User: The target is a Pantoea cell envelope integrity protein containing a TolA C-terminal domain, and the binder is a nanobody.

Target sequence: MKKTLTFICLILLAGCQTHTKQTPGKALSFPTALEIKNQCESETPQQVGSRELHVWMCQSVTAIESRFFDADKYQGKTCDIVITQPLGMQPTNVNAEGGDPALCTVALEATEQAINSGTFPMRPATLKDKFILHFAPEGG

Starting nanobody: EVQLVESGGGLVQAGGSLRLFCAASGFTISGQRMAWLRQAPGKRREWVALIYGRAITFYADSVKDRFTISRDNAKNTVSLQMNSLKPEDTAIYFCARDEGSSGPLWGQGTQVTVSS

The two are predicted to dock like this:
């Protein structure tokens, strides 16, 4: 009944799953806009369709999802984040326009953080000024 | 061996619906950048819908509000629900895993034909 050794084993197990759970901002070196762009350009295959748009999709997802935690908590939920972004500018308006209230709160926060940190990409001309990011965390 | 196999294609009347499936083997689709692309006769292959990372999805303007990409981690499949189909949607549809500069992993494709 004095099983304090069991708690020591639990502590060791907790230490084994230490991905970036400690100090936000310091241990998480969020990638810069240039690092994201370079990675996405090198990772975008030579495919049919607009390569510029695919690079932009990679950049926007990388910037936002680096700030979007616990996606599995929202499985089966959706949220539409509507963005207005004039060509050559950062977004001028970001709203949640439907979906699960809890998911929309965190999706909006992650999107706003990506914009405010300067990592959200400039949009290509082939994308309309007003567009939707559809959040459907795994298990949709 | 890593493989993607598409299914669910067929002939459908304009305005109808069809659901495509992409079964993955040799890897787990959870967390992968997965896509549907299509190639119409005489045209280049174009992207249709993407799941990037864990949550965010994208659609080509031509299919937005009509098509829905989703994944089922338990079955290790990605699917494409296609509603309000138009003759312009006639194409071979391909499932892909985006592997960056090494090129995507492709399936063999499934034919979708939309009659007027």
């Amino acid at each position: 009944m004095k099983k304090t050794l069991t708690f020591i084993c639990l502590i060791l197990l907790a230490g084994c799953q230490t991905h970036t759970k400690q100090t936000p901002g310091k241990a998480l070196s969020f990638p810069t806009a240039l690092e994201i762009k370079n990675q996405c350009e090198s990772e975008t295959p030579q495919q049919v369709g607009s390569r510029e748009l695919h690079v932009w999709m990679c950049q926007s997802v990388t910037a936002i999802e680096s700030r979007f935690f616990d996606a599995d908590k929202y499985q089966g939920k959706t949220c539409d984040i509507v963005i207005t972004q004039p060509l050559g500018m950062q977004p001028t308006n970001v709203n949640a326009e439907g979906g699960d209230p809890a998911l929309c709160t965190v999706a909006l926060e992650a999107t706003e953080q990506a914009i405010n940190s300067g990592t959200f990409p400039m949009r290509p001309a082939t994308l309309k000024d007003k567009f939707i990011l559809h959040f459907a965390p795994e298990g949709g | 061996e890593v493989q993607l196999v598409e299914s669910g294609g067929g002939l459908v009347q304009a305005g109808g619906s069809l659901r495509l499936f992409c079964a993955a083997s040799g890897f787990t689709i959870s967390g992968q950048r997965m896509a549907w692309l299509r190639q119409a006769p005489g045209k280049r292959r174009e992207w249709v819908a993407l799941i990037y990372g864990r949550a965010i999805t994208f659609y080509a303007d031509s299919v937005k509000d009509r098509f829905t990409i989703s994944r089922d981690n338990a079955k290790n499949t990605v699917s494409l629900q296609m509603n309000s189909l138009k003759p312009e949607d006639t194409a071979i549809y391909f499932c892909a895993r985006d592997e960056g500069s090494s090129g995507p992993l492709w399936g063999q494709g499934t034919q979708v034909t939309v009659s007027s």

Where do they meet?

Expert: The binder's CDR2 lies against the target's helix around Met57 to Glu65 and its strand around His134, while CDR1 and CDR3 approach target Glu43. Numbering is sequential along each chain, not an antibody scheme. All structures and outcomes here come from computer prediction, not experiment.

User: What do the binder replacements Arg33Thr in CDR1 and Gly100Ile in CDR3 do?

Expert: The variant scores below the starting design, which remains the baseline. Arg33 forms a salt bridge with target Glu43, and Gly100 hydrogen-bonds to it backbone to backbone. The variant has no reliable placement, so lost charge and added bulk are both only possible causes.

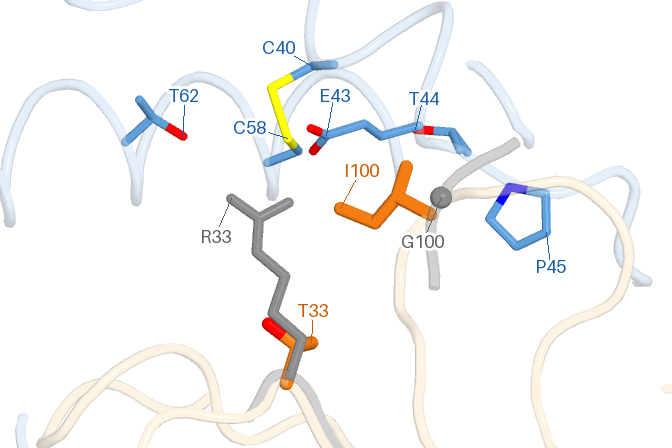
Arg33Thr and Gly100Ile overlaid on the earlier pose near target Glu43, with old side chains gray, new ones orange and target residues blue. Here and below, any dashes link polar atoms that lie close in one sampled model; a bond that most other predictions lack is treated as absent in the text.

User: And Ala55Met with Ile56Phe, in CDR2?

Expert: This pair scores below the baseline and is dropped. Ala55 rests on target Phe68 and Pro137, and Ile56 nestles among Val61, Ile64 and Phe135. Larger side chains may crowd these spots, though the new pose is uncertain.

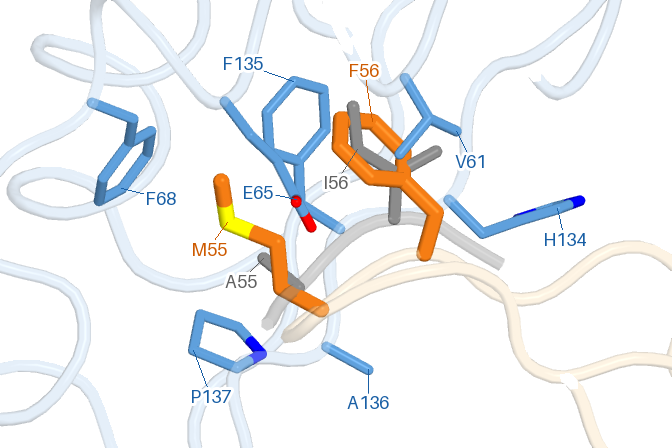
Ala55Met and Ile56Phe beside target Val61, Phe68 and Phe135.

User: What about Ile56Phe with Asp98Tyr in CDR3?

Expert: It scores far below the baseline, which stands. Asp98 only grazes target Glu43 and Pro45, and the variant cannot be placed confidently. Phe56 recurs, suggesting the ring fits poorly, but it is never tested alone.

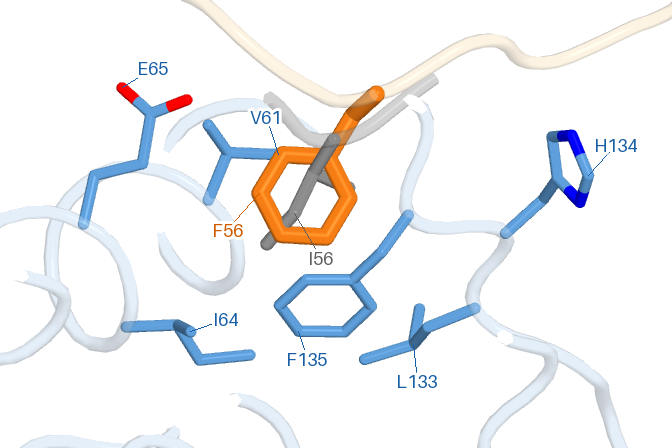
Ile56Phe among target Val61, Ile64 and Phe135.

User: Ile56Leu with Pro104Ile in CDR3?

Expert: Scoring above the baseline, this variant takes its place. Leu56 keeps the hydrophobic contacts, trading packing on target Glu65 for Leu133. Ile104 brushes target Pro45, where proline had no steady contact. Either replacement could be responsible.

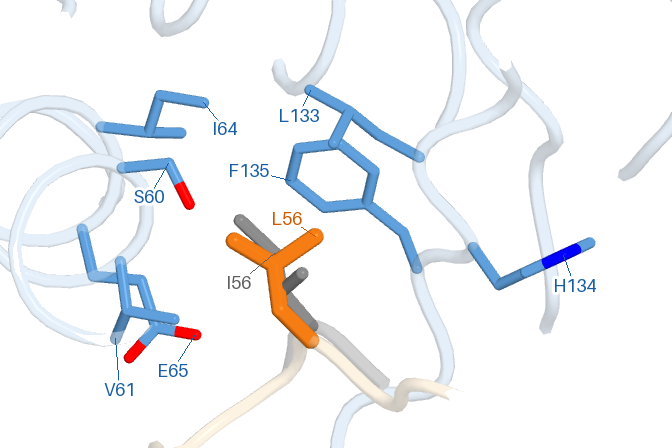
Ile56Leu near target Val61, Leu133 and Phe135.

User: How do Asp98Phe and Ser101Arg, both in CDR3, fare?

Expert: They score above the baseline and are carried forward. Phe98 adds target His54 to the existing Pro45 contact. Ser101 only skims the target, whereas Arg101 hydrogen-bonds to the backbone of Glu41, Ser42 and Gln46, despite the like-charged target Arg51 nearby. Both plausibly help seat the loop.

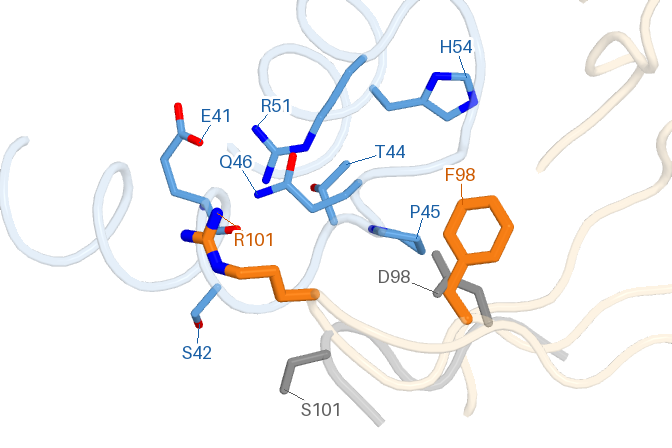
Asp98Phe and Ser101Arg near target Glu41, Pro45 and His54.

User: Arg54Ser alone, in CDR2?

Expert: That lands far below the baseline and is discarded. Arg54 packs on target Glu65 and hydrogen-bonds to the backbone of Glu65 and Phe68. Serine is probably too short to cover this surface, although no dependable pose confirms it.

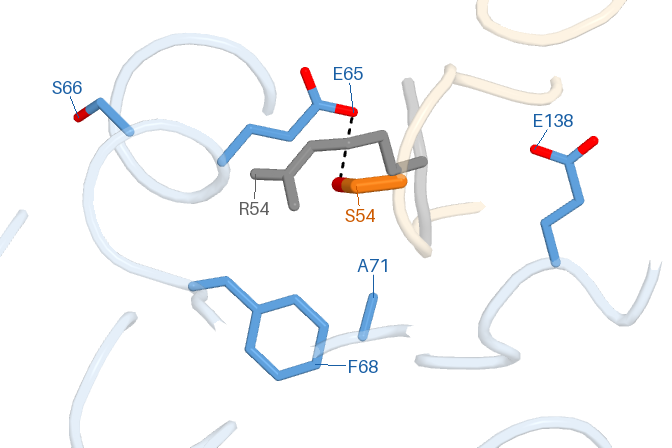
Arg54Ser near target Glu65 and Phe68.

User: And Arg54Phe?

Expert: It scores level with the baseline, so arginine stays. The ring gives up arginine's side-chain hydrogen bonds but packs on target Glu65, Phe68, Ala71 and Glu138, and the binder's backbone bonds persist. Coverage seems to matter more here than charge.

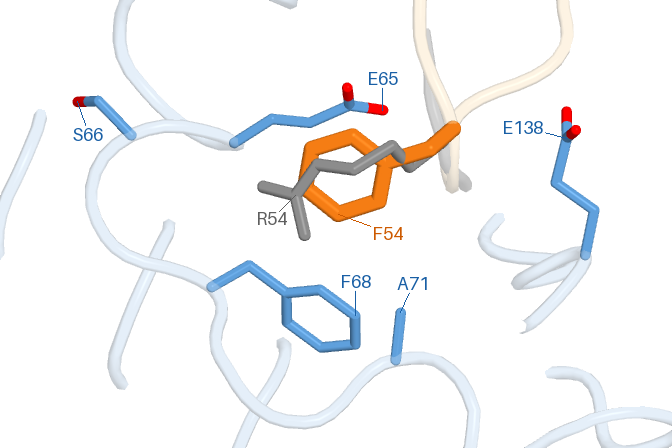
Arg54Phe beside target Glu65, Phe68 and Ala71.

User: What if Leu56Ile and Phe98Asp restore those starting residues?

Expert: The variant scores below the baseline and is set aside. Ile56 swaps target Leu133 for Glu65, while Asp98 loses His54 and merely grazes Pro45. Binder Arg71 also loses its salt bridge to target Glu138. Removing the ring is a plausible cause, but is not isolated.

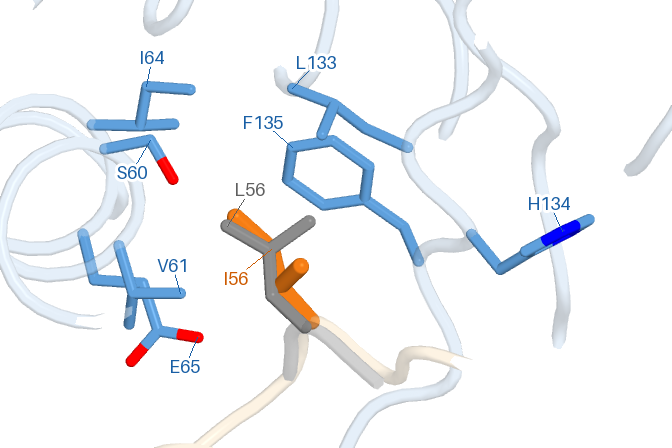
Leu56Ile among target Val61, Glu65 and Leu133.

User: What does Arg33Lys do?

Expert: Lysine scores above the baseline and is adopted. It keeps the salt bridge to target Glu43, gives up a hydrogen bond to that residue's backbone and adds packing on Cys58. The slimmer cation may fit better, even though binder Arg71 loses target Glu138.

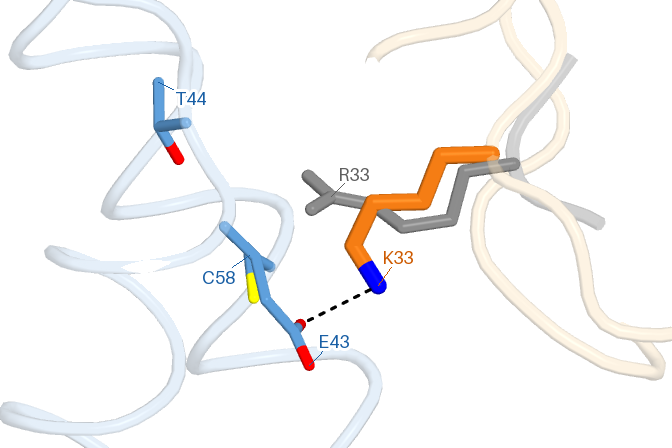
Arg33Lys near target Glu43 and Cys58.

User: Leu56His with Gly100Ala?

Expert: Together they score far below the baseline, and neither is kept. The model cannot settle on a pose. Histidine may be too polar for leucine's hydrophobic pocket, or alanine may crowd the target's Ser42 to Pro45 stretch, which glycine skims.

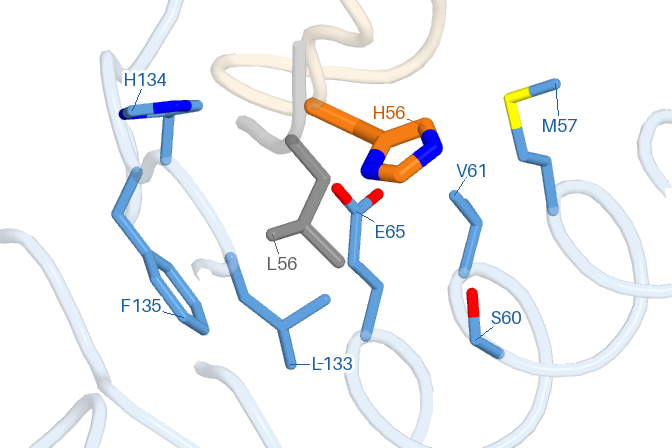
Leu56His overlaid on the earlier pose near target Val61, Leu133 and Phe135.

User: Ala55Ile with Leu56Ile?

Expert: The score is about even, leaving the baseline unchanged. Ile55 adds packing on target Glu65, Ala71 and Phe135, but Ile56 loses Leu133, and binder Arg54 loses its side-chain hydrogen bonds. Gains and losses may cancel. Position 55 evidently can hold more than alanine.

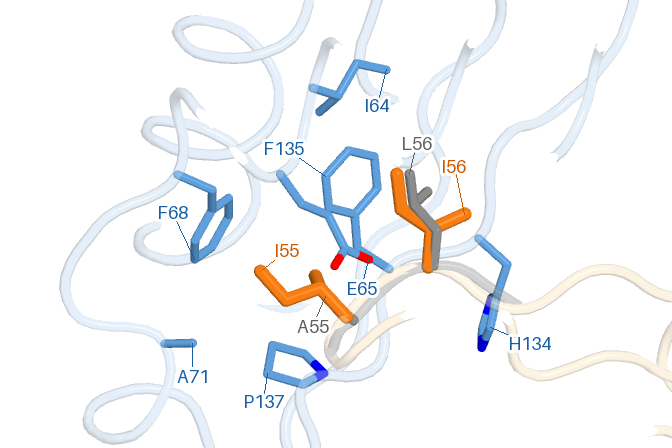
Ala55Ile and Leu56Ile near target Glu65, Phe68 and Phe135.

User: How about Tyr52Gln and Gly53Pro in CDR2?

Expert: This variant falls far below the baseline and is rejected. Tyr52 hydrogen-bonds to target His54 and lies on Met57, Cys58 and Val61, while Gly53 hardly reaches the helix. Losing the ring or constraining the backbone could explain it, but the resulting pose is unreliable.

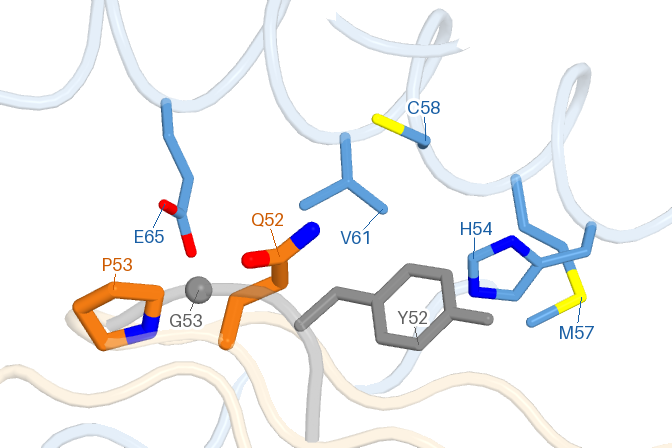
Tyr52Gln and Gly53Pro near target His54, Met57 and Val61.

User: Arg54His with Arg101Asn?

Expert: These score below the baseline, so both arginines remain. His54 on the binder still packs on and hydrogen-bonds to target Glu65 but loses the bond to Phe68. Asn101 loses hydrogen bonds to target Glu41 and Gln46. Since position 54 accepts phenylalanine, the shorter residue at 101 may matter more.

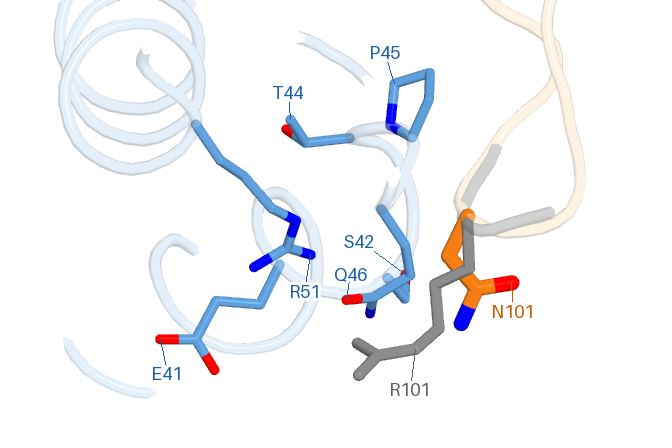
Arg101Asn near target Glu41, Ser42 and Gln46.

User: Does Arg54Phe behave differently with Lys33 present?

Expert: No, it again scores about the same, and the baseline holds. Packing on target Phe68, Ala71 and Glu138 again replaces arginine's side-chain hydrogen bonds. Binder Arg71 regains its salt bridge to Glu138, without net benefit.

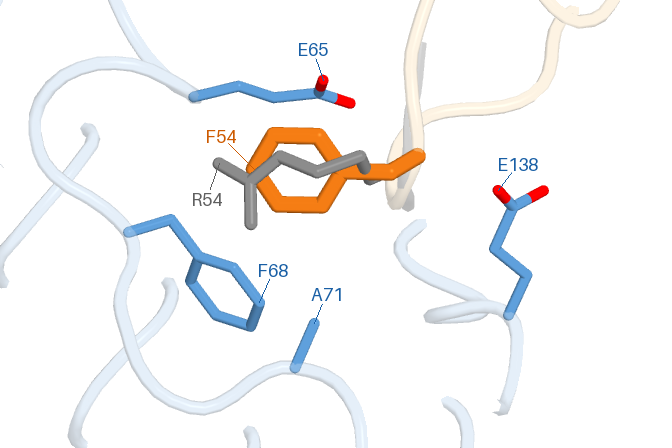
Arg54Phe beside target Phe68, Ala71 and Glu138.

User: And Leu56Ile with Phe58Leu in CDR2?

Expert: The pair scores above the baseline and replaces it. Ile56 retains target Leu133 and adds packing on Glu65, while Leu58 keeps Met57 but loses Val61. In the binder's framework, Asp61 gains a salt bridge to target Lys128. The smaller residue at 58 may let the binder settle differently, though neither replacement is isolated.

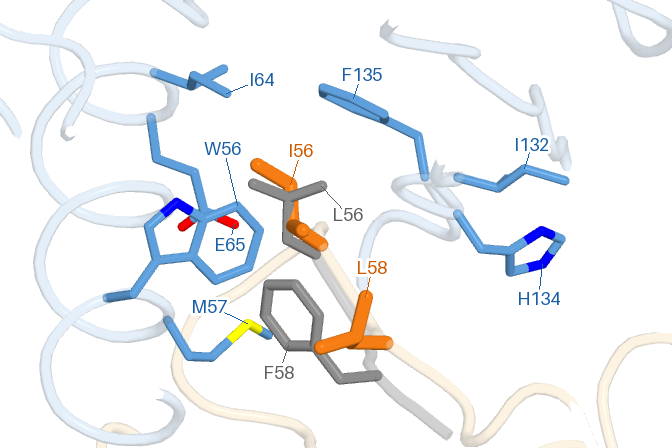
Leu56Ile and Phe58Leu near target Met57, Glu65 and Phe135.

User: Which design is best overall?

Expert: That last variant, which scores far above the start and has a confidently predicted interface. It carries Arg33Lys, Phe58Leu, Asp98Phe, Ser101Arg and Pro104Ile, with position 56 back to isoleucine.

Final sequence: EVQLVESGGGLVQAGGSLRLFCAASGFTISGQKMAWLRQAPGKRREWVALIYGRAITLYADSVKDRFTISRDNAKNTVSLQMNSLKPEDTAIYFCARFEGRSGILWGQGTQVTVSS

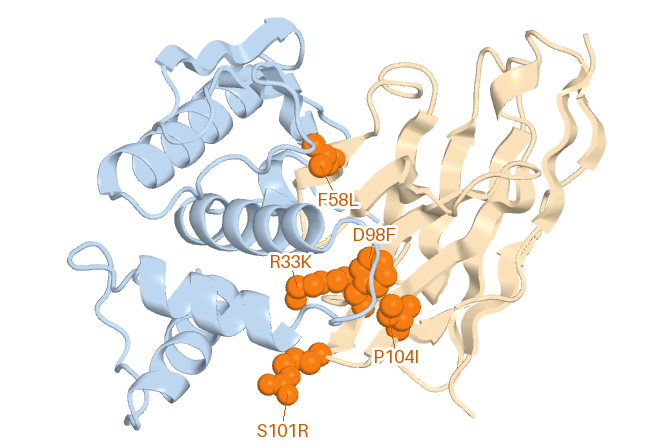
The final complex, with the target pale blue, the binder pale orange and side chains differing from the start as orange spheres.

User: So what does this target want from a binder?

Expert: The predictions favor a CDR2 that hydrogen-bonds through its backbone to target Glu65, His134 and Ala136, with isoleucine or leucine at 56 in the Val61, Ile64 and Phe135 pocket. Position 54 suits a large side chain, arginine or phenylalanine, and 33 suits lysine facing target Glu43. Leu58, Phe98, Arg101 and Ile104 appear in the best design, though each arrives with a partner; Phe98 and Ile104 cover target Pro45 and Val48.

The predictions disfavor serine at 54. On evidence from paired replacements only, they also argue against rings at 56, removing the charge at 33, shortening Arg101, and disturbing Tyr52, Gly53 or Gly100.